Mutating a nanobody against a PASTA domain-containing protein

The surface this nanobody covers is formed by two helical stretches of its target, a PASTA domain-containing protein from Streptomycetaceae, and by the loop after the second helix. Nothing here is measured: all structures and effects are predictions.

Target sequence: MDENEAQQVANTLRRLGIRGIVSPEDLDNPNGRWRVYDSADATTRRDITDEALTVIAGRSQQGGPARGFVVPQSR

Starting nanobody: QVQLQESGGGLVQPGGSLRLSCAASGSISSYLLLGWYRQPPGKQREWVATIFSSGKTLYADSVKGRFAISRDNAKNTVYLQMNDLKPEDTAVYYCNALSSTEESWGQGTQVTVSS

Predicted complex (target, then binder):
């Protein structure tokens, strides 16, 4: 996802109480691809973008603000 | 906030197909995602399919391989192609748009799959 979509995802995750850290895939290239991670530590982080987007999509099933939901890669 | 209007619902036989349309009153490119939800008779609204601004699509397990979500940015319209329809797909189908600050719903279109 690009930076604009990434900012919307980050704001949505925060507003809905969903865990995930949005950051550039290459920290030295913010014009490149952005992803969602389980950690801020670039050396240990896992890409959890697909899981996070699935949680955002499934949240709307409830018809309101999401309850806290751990992204599937919380292990 | 965009206004959403669904169309294309109707009565169809099992195994049949329908294409739903969701027309937006303004640009859909400003929304993080657009999606389709459905409310079966007497049940809670459930998620069906989502298309993100990146073009990524996601589907509920019950519709994977049968339904396809797409969009036409020039027309500010989102589509749901429904194939191999089953009686359990009977529901009011709602279009939804979500941004970081707001969520919009259409008024719904009835889909009835009857044998």
């Amino acid at each position: 996802m690009d930076e604009n979509e990434a900012q919307q995802v980050a704001n949505t995750l925060r507003r809905l109480g969903i865990r995930g850290i949005v950051s550039p895939e290459d920290l030295d290239n913010p014009n490149g691809r952005w992803r969602v991670y389980d950690s801020a530590d670039a050396t240990t982080r896992r890409d959890i973008t697909d899981e996070a987007l699935t949680v955002i999509a499934g949240r709307s099933q409830q018809g309101g603000p999401a309850r806290g939901f751990v992204v599937p890669q919380s292990r | 906030q965009v206004q959403l209007q669904e169309s294309g619902g109707g009565l169809v036989q099992p195994g049949g197909s329908l294409r739903l349309s969701c027309a937006a009153s303004g640009s859909i490119s400003s929304y993080l995602l657009l999606g389709w939800y459905r409310q079966p008779p007497g049940k809670q609204r459930e998620w069906v399919a989502t298309i993100f601004s990146s073009g990524k699509t996601l589907y509920a397990d019950s519709v994977k391989g049968r339904f396809a979500i797409s969009r036409d940015n020039a027309k500010n319209t989102v589509y749901l192609q429904m194939n191999d329809l089953k009686p359990e797909d009977t529901a009011v189908y709602y279009c939804n748009a979500l941004s970081s600050t707001e969520e919009s719903w259409g008024q719904g279109t009835q889909v009835t799959v009857s044998s």

Numbering is sequential along each chain, not by an antibody scheme. Every mutation is in the binder and is made on the template, the best design so far.

1. If we mutate serine 54 to arginine and leucine 98 to threonine, do we lose affinity? Yes, predicted affinity falls. In the template, Ser54 in CDR2 hydrogen-bonds to the target's Glu5, while Leu98 in CDR3 only grazes the target. The variant has no reliable pose, and neither mutation can be singled out.

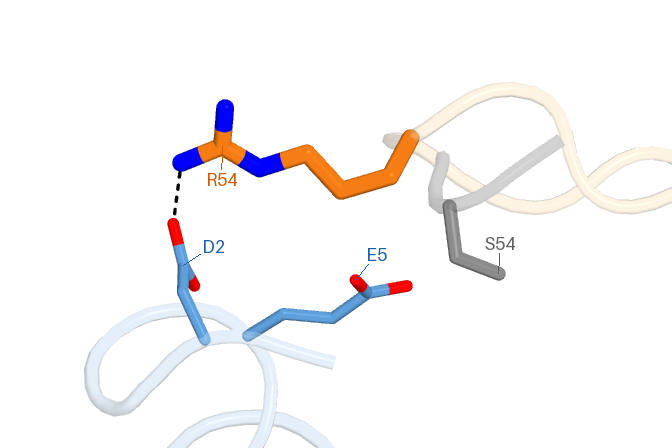
Serine 54 to arginine near the target's Asp2 and Glu5, with the old side chain gray, the new one orange and target residues blue. Throughout, dashed lines are the polar contacts of just the one model drawn; only those that persist from model to model count as bonds in the text.

2. Does lysine 56 to arginine raise, lower or preserve binding? It raises predicted binding, and this design becomes the template. Both CDR2 side chains lie against the target's Leu53, but arginine adds a salt bridge to its Asp50, despite the like charge of its Arg35 nearby. The bridge may help, as may arginine's broader, flatter end.

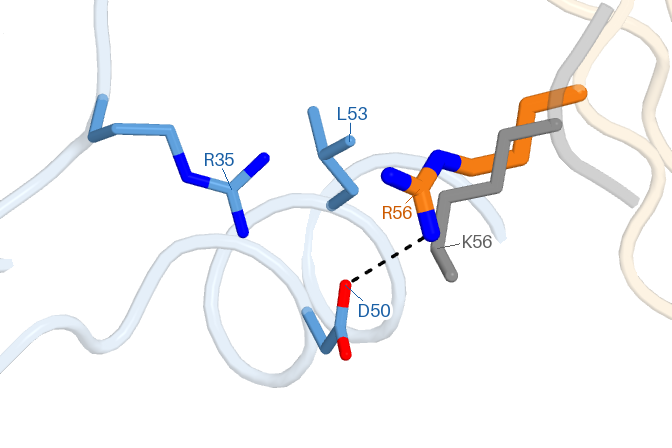
Lysine 56 to arginine with the target's Arg35, Asp50 and Leu53.

3. Would phenylalanine 52 to methionine with serine 100 to lysine make the binder worse or better? Far worse, by prediction. Phe52 in CDR2 rests on the target's Leu53, and Ser100 in CDR3 contacts its Asn11 and Arg15. The variant cannot be placed with confidence. Losing the ring could be responsible, as could bringing lysine's positive charge near that arginine.

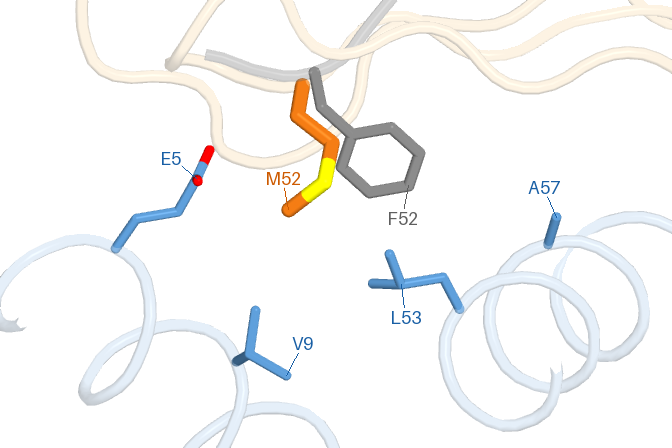
Phenylalanine 52 to methionine near the target's Glu5, Val9, Leu53 and Ala57.

4. A quick check on tyrosine 31 to leucine: gain, loss or wash? A predicted gain, giving a new template. Either CDR1 residue merely brushes the target's Gln8, so local contacts do not explain it. The pose shifts: the binder's Leu32 and Ser100 lose some contacts, while framework Tyr37 and Arg45 gain backbone hydrogen bonds to the target's Arg59 and Gln62, respectively.

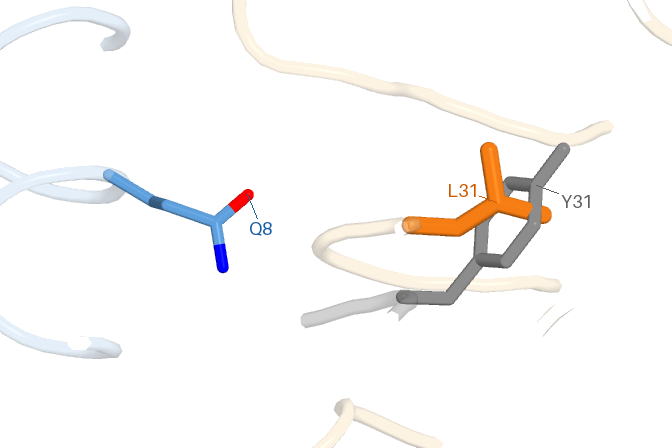
Tyrosine 31 to leucine beside the target's Gln8.

5. True or false: with phenylalanine 52 to tyrosine, the binder no longer binds as well as the template? False; it is predicted to bind better and is carried forward. The ring still lies on the target's Leu53 and now also hydrogen-bonds to that residue's backbone. Adding a polar anchor while keeping the packing probably helps, although contacts also change elsewhere.

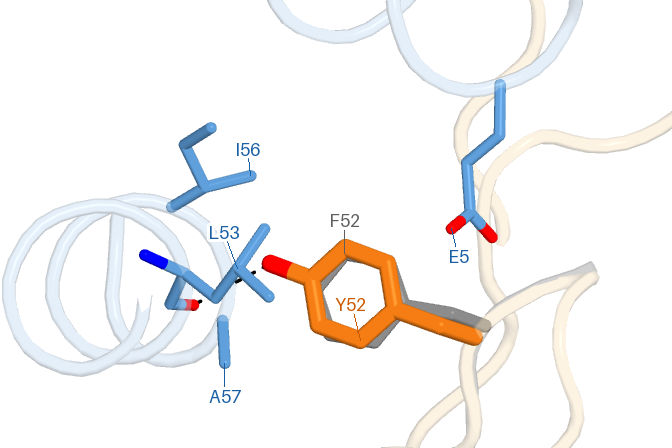
Phenylalanine 52 to tyrosine among the target's Glu5, Leu53, Ile56 and Ala57.

6. If we mutate serine 100 to aspartate, do we lose affinity? No, computed affinity is about the same, and the template stays. Serine makes little contact in this pose, whereas aspartate meets the target's Gln8 and hydrogen-bonds to its Asn11 and, through the backbone, Arg15. A small polar replacement seems tolerated, though the added contacts bring no clear benefit.

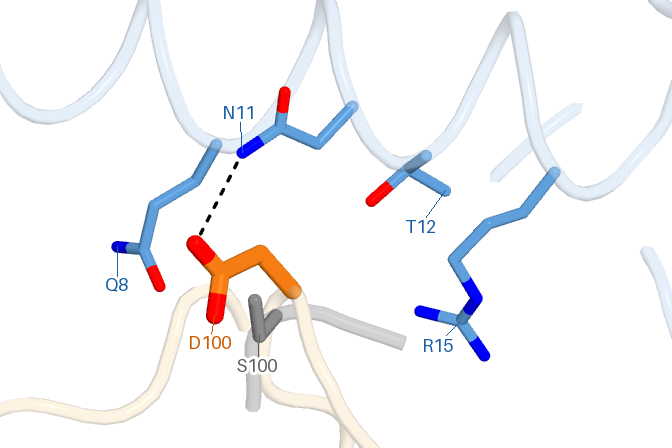
Serine 100 to aspartate with the target's Gln8, Asn11, Thr12 and Arg15.

7. Does leucine 32 to tyrosine with leucine 58 to histidine raise, lower or preserve binding? It lowers predicted binding sharply. Leu32 in CDR1 nestles against the target's Gln8 and Val9, and Leu58 in CDR2 against its Leu53. No dependable pose emerges. Either more polar ring might fit poorly where leucine sits.

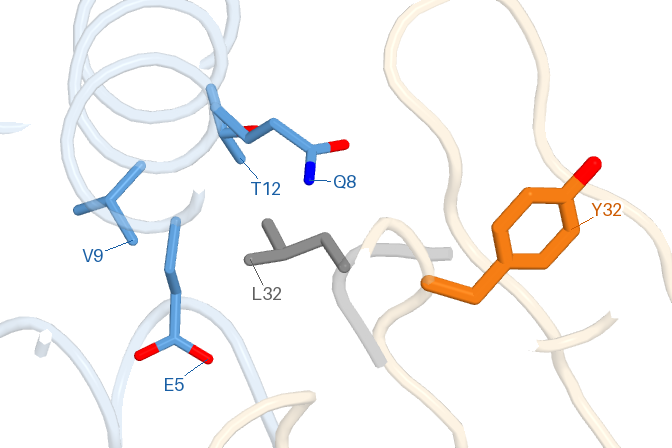
Leucine 32 to tyrosine, laid onto the template's pose, near the target's Gln8, Val9 and Thr12.

8. Would serine 54 to glycine with leucine 98 to aspartate make the binder worse or better? Better, in the model, and both mutations enter the template. Gly54 gives up serine's side-chain hydrogen bond to the target's Glu5 but keeps the backbone one. Leu98 simply leans on the target's Arg59, whereas Asp98 forms salt bridges with both that residue and the target's Arg15. Charge pairing is a plausible reason, but the two mutations are not separated.

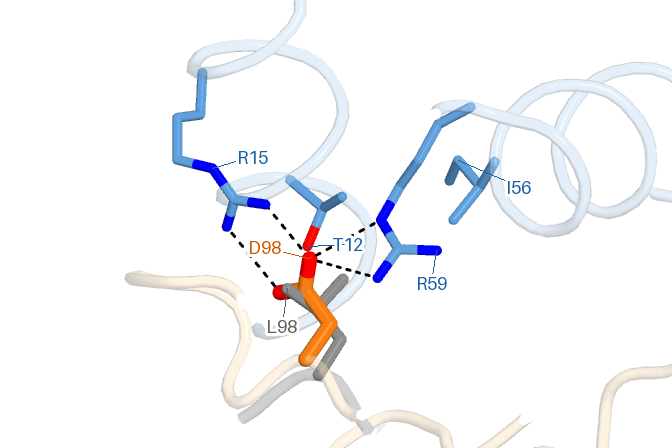
Leucine 98 to aspartate with the target's Thr12, Arg15, Ile56 and Arg59.

9. Aspartate 98 to tyrosine: gain, loss or wash? A large predicted loss. Tyrosine touches the target's Thr12 and Arg59 and hydrogen-bonds to its Arg15, but both salt bridges vanish, along with some framework contacts to the target's loop. This suggests that a neutral ring cannot replace a negative charge between the arginines.

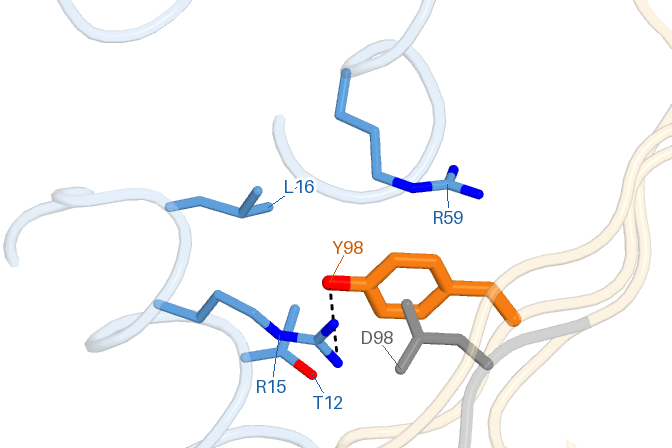
Aspartate 98 to tyrosine with the target's Thr12, Arg15, Leu16 and Arg59.

10. True or false: serine 100 to leucine leaves the binder weaker than the template? True, it is predicted to be much weaker. In the current template, Ser100 sits against the target's Gln8 and hydrogen-bonds to its Asn11 and Arg15. The leucine variant has no trustworthy pose. A bulkier, nonpolar side chain probably suits this polar spot poorly.

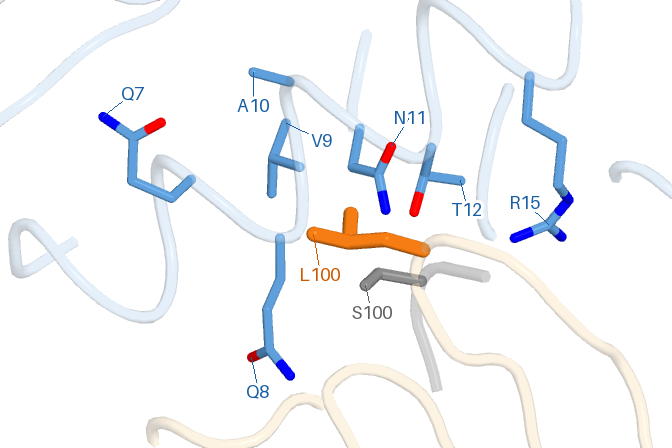
Serine 100 to leucine, laid onto the template's pose, near the target's Gln8, Asn11, Thr12 and Arg15.

11. If we mutate leucine 32 to isoleucine and aspartate 98 to tyrosine, do we lose affinity? Yes, predicted affinity falls steeply. The mutations alter the packing on the target's Gln8, Val9 and Thr12 and remove the charge that pairs with its arginines, and the resulting pose is uncertain. Tyr98 alone is already very costly, so we learn little about isoleucine.

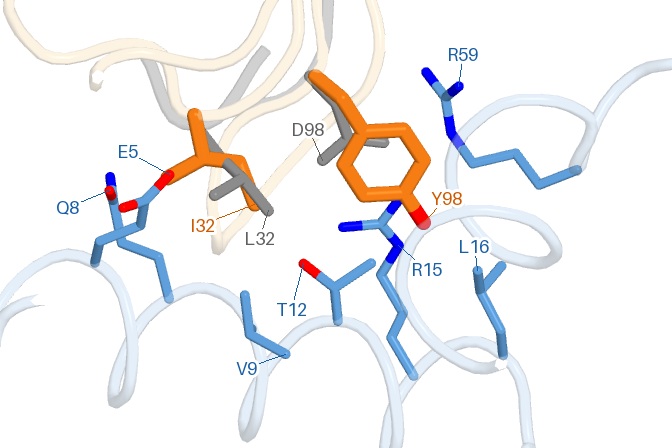
Leucine 32 to isoleucine and aspartate 98 to tyrosine, laid onto the template's pose, near the target's Val9, Thr12, Arg15 and Arg59.

12. Does tyrosine 52 to arginine raise, lower or preserve binding? It greatly lowers modelled binding. Tyr52 covers the target's Leu53 and Ile56 and hydrogen-bonds to the backbone of its Leu53 and Ala57. With arginine, no convincing pose is found. A flexible, charged chain is probably a poor substitute for a ring on this hydrophobic patch.

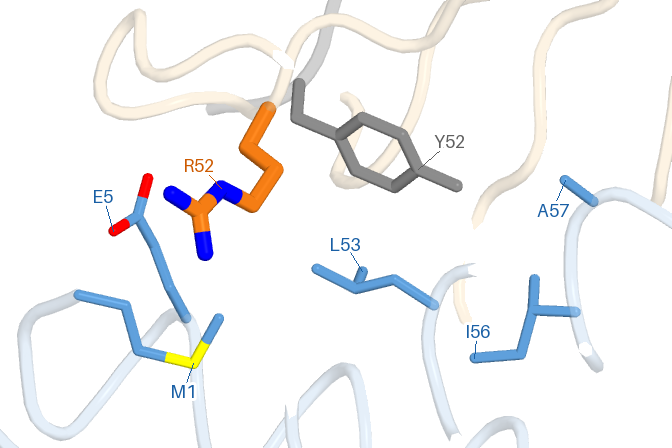
Tyrosine 52 to arginine near the target's Glu5, Leu53, Ile56 and Ala57.

13. Would serine 100 to proline make the binder worse or better? Much worse, as computed. Proline rests on the target's Arg15 but makes none of serine's hydrogen bonds, and some framework contacts disappear too. Proline has neither a hydroxyl nor a backbone NH, and its rigidity may distort CDR3.

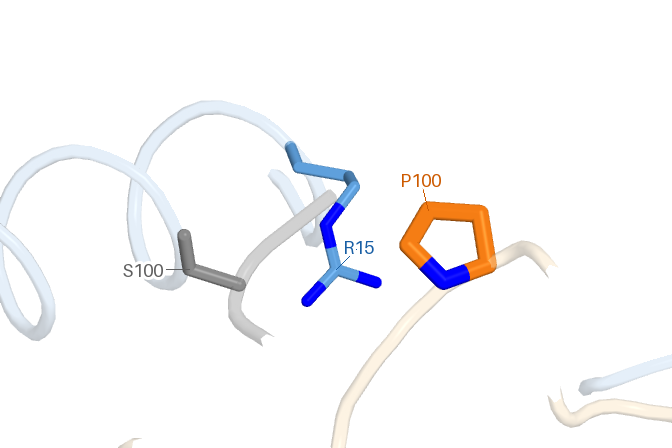
Serine 100 to proline beside the target's Arg15, with the old binder laid onto the new pose.

14. Leucine 31 to proline with serine 100 to glycine: gain, loss or wash? A predicted loss. Position 31 still only skims the target's Gln8. Gly100 trades serine's contacts with the target's Gln8, Asn11 and Arg15 for backbone hydrogen bonding to its Thr12. That trade may be the cost, but proline could also disturb CDR1.

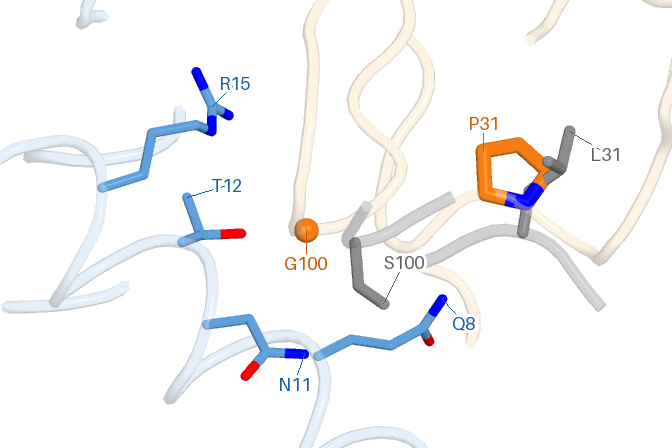
Serine 100 to glycine and leucine 31 to proline, with the target's Gln8, Asn11, Thr12 and Arg15.

15. True or false: with arginine 56 to tyrosine, the binder no longer binds as well as the template? False; it is predicted to bind about as well, and Arg56 stays. Tyrosine keeps the packing on the target's Leu53, losing both the salt bridge to its Asp50 and the like-charge encounter with its Arg35. These changes may offset each other, and the bridge appears dispensable.

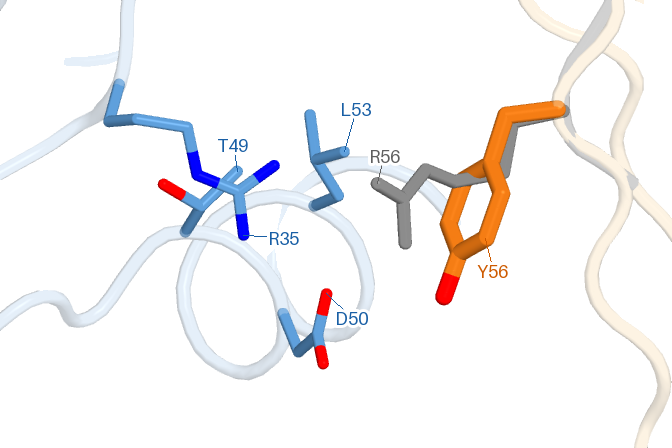
Arginine 56 to tyrosine with the target's Arg35, Thr49, Asp50 and Leu53.

16. If we mutate leucine 32 to tyrosine and asparagine 96 to glutamine, do we lose affinity? Yes, the predicted drop is large. Tyr32 stays against the target's Gln8 and Val9 and now hydrogen-bonds to its Thr12. In CDR3, Gln96 loses asparagine's hydrogen bond to the target's Arg59, and the binder's Tyr37 and Asp98 also lose contacts there. A looser hold on that arginine may matter, though either mutation could cause it.

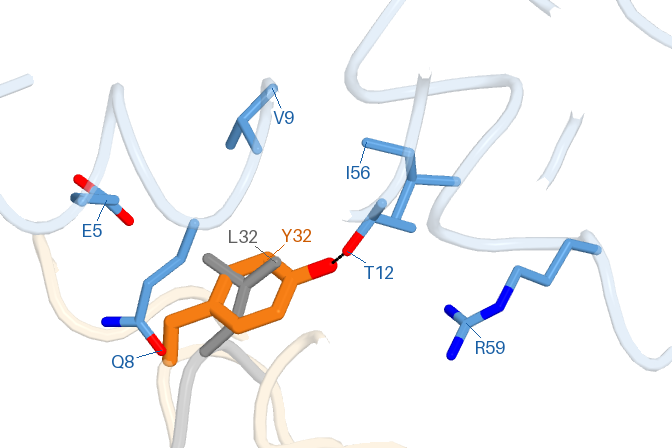
Leucine 32 to tyrosine among the target's Gln8, Val9, Thr12 and Arg59.

17. Does leucine 33 to asparagine with serine 100 to glycine raise, lower or preserve binding? It lowers predicted binding severely. Position 33 in CDR1 hardly reaches the target either way. Gly100 keeps a backbone hydrogen bond to the target's Arg15 but loses contact with its Gln8 and Asn11. That may contribute, as may a polar residue unsettling CDR1.

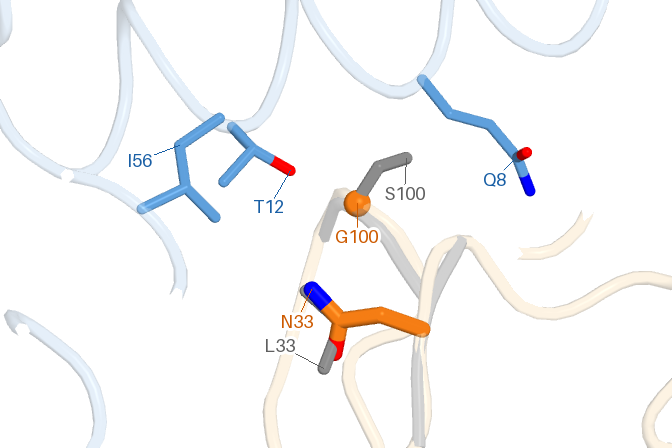
Serine 100 to glycine and leucine 33 to asparagine near the target's Gln8, Thr12 and Ile56, with the old binder laid onto the new pose.

18. Would glutamate 102 to tyrosine make the binder worse or better? Neither, by prediction, so the template stands. Both CDR3 residues make only glancing contact with the target's Arg15, which probably explains why the charge matters little here.

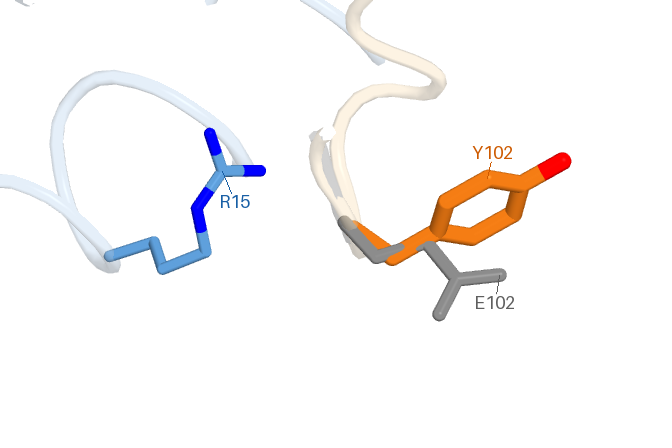
Glutamate 102 to tyrosine beside the target's Arg15.

The best design overall is design 8, carrying Leu31, Tyr52, Gly54, Arg56 and Asp98. It has a confidently modelled interface and is predicted to bind far better than the starting nanobody.

Final nanobody: QVQLQESGGGLVQPGGSLRLSCAASGSISSLLLLGWYRQPPGKQREWVATIYSGGRTLYADSVKGRFAISRDNAKNTVYLQMNDLKPEDTAVYYCNADSSTEESWGQGTQVTVSS

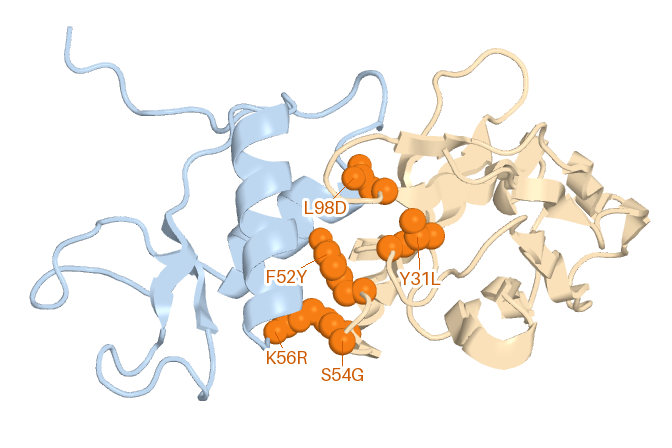
The final complex, with the target pale blue, the binder pale orange and side chains that differ from the start as orange spheres.

For this target, the predictions favor aspartate at binder position 98, between the target's Arg15 and Arg59, with the binder's Asn96 and Glu103 also holding that second arginine. They favor tyrosine at 52 on the hydrophobic patch around the target's Leu53, and a small polar residue at 100. Position 56 accepts arginine or tyrosine, and leucine beats tyrosine at 31. Gly54 and the leucines at 32, 33 and 58 are reasonable to keep, although these positions change only in pairs. Framework Tyr37, Arg45 and Trp47 grip the end of the target's second helix and its loop. The clearest things to avoid, by prediction, are tyrosine at 98, arginine at 52, and leucine or proline at 100.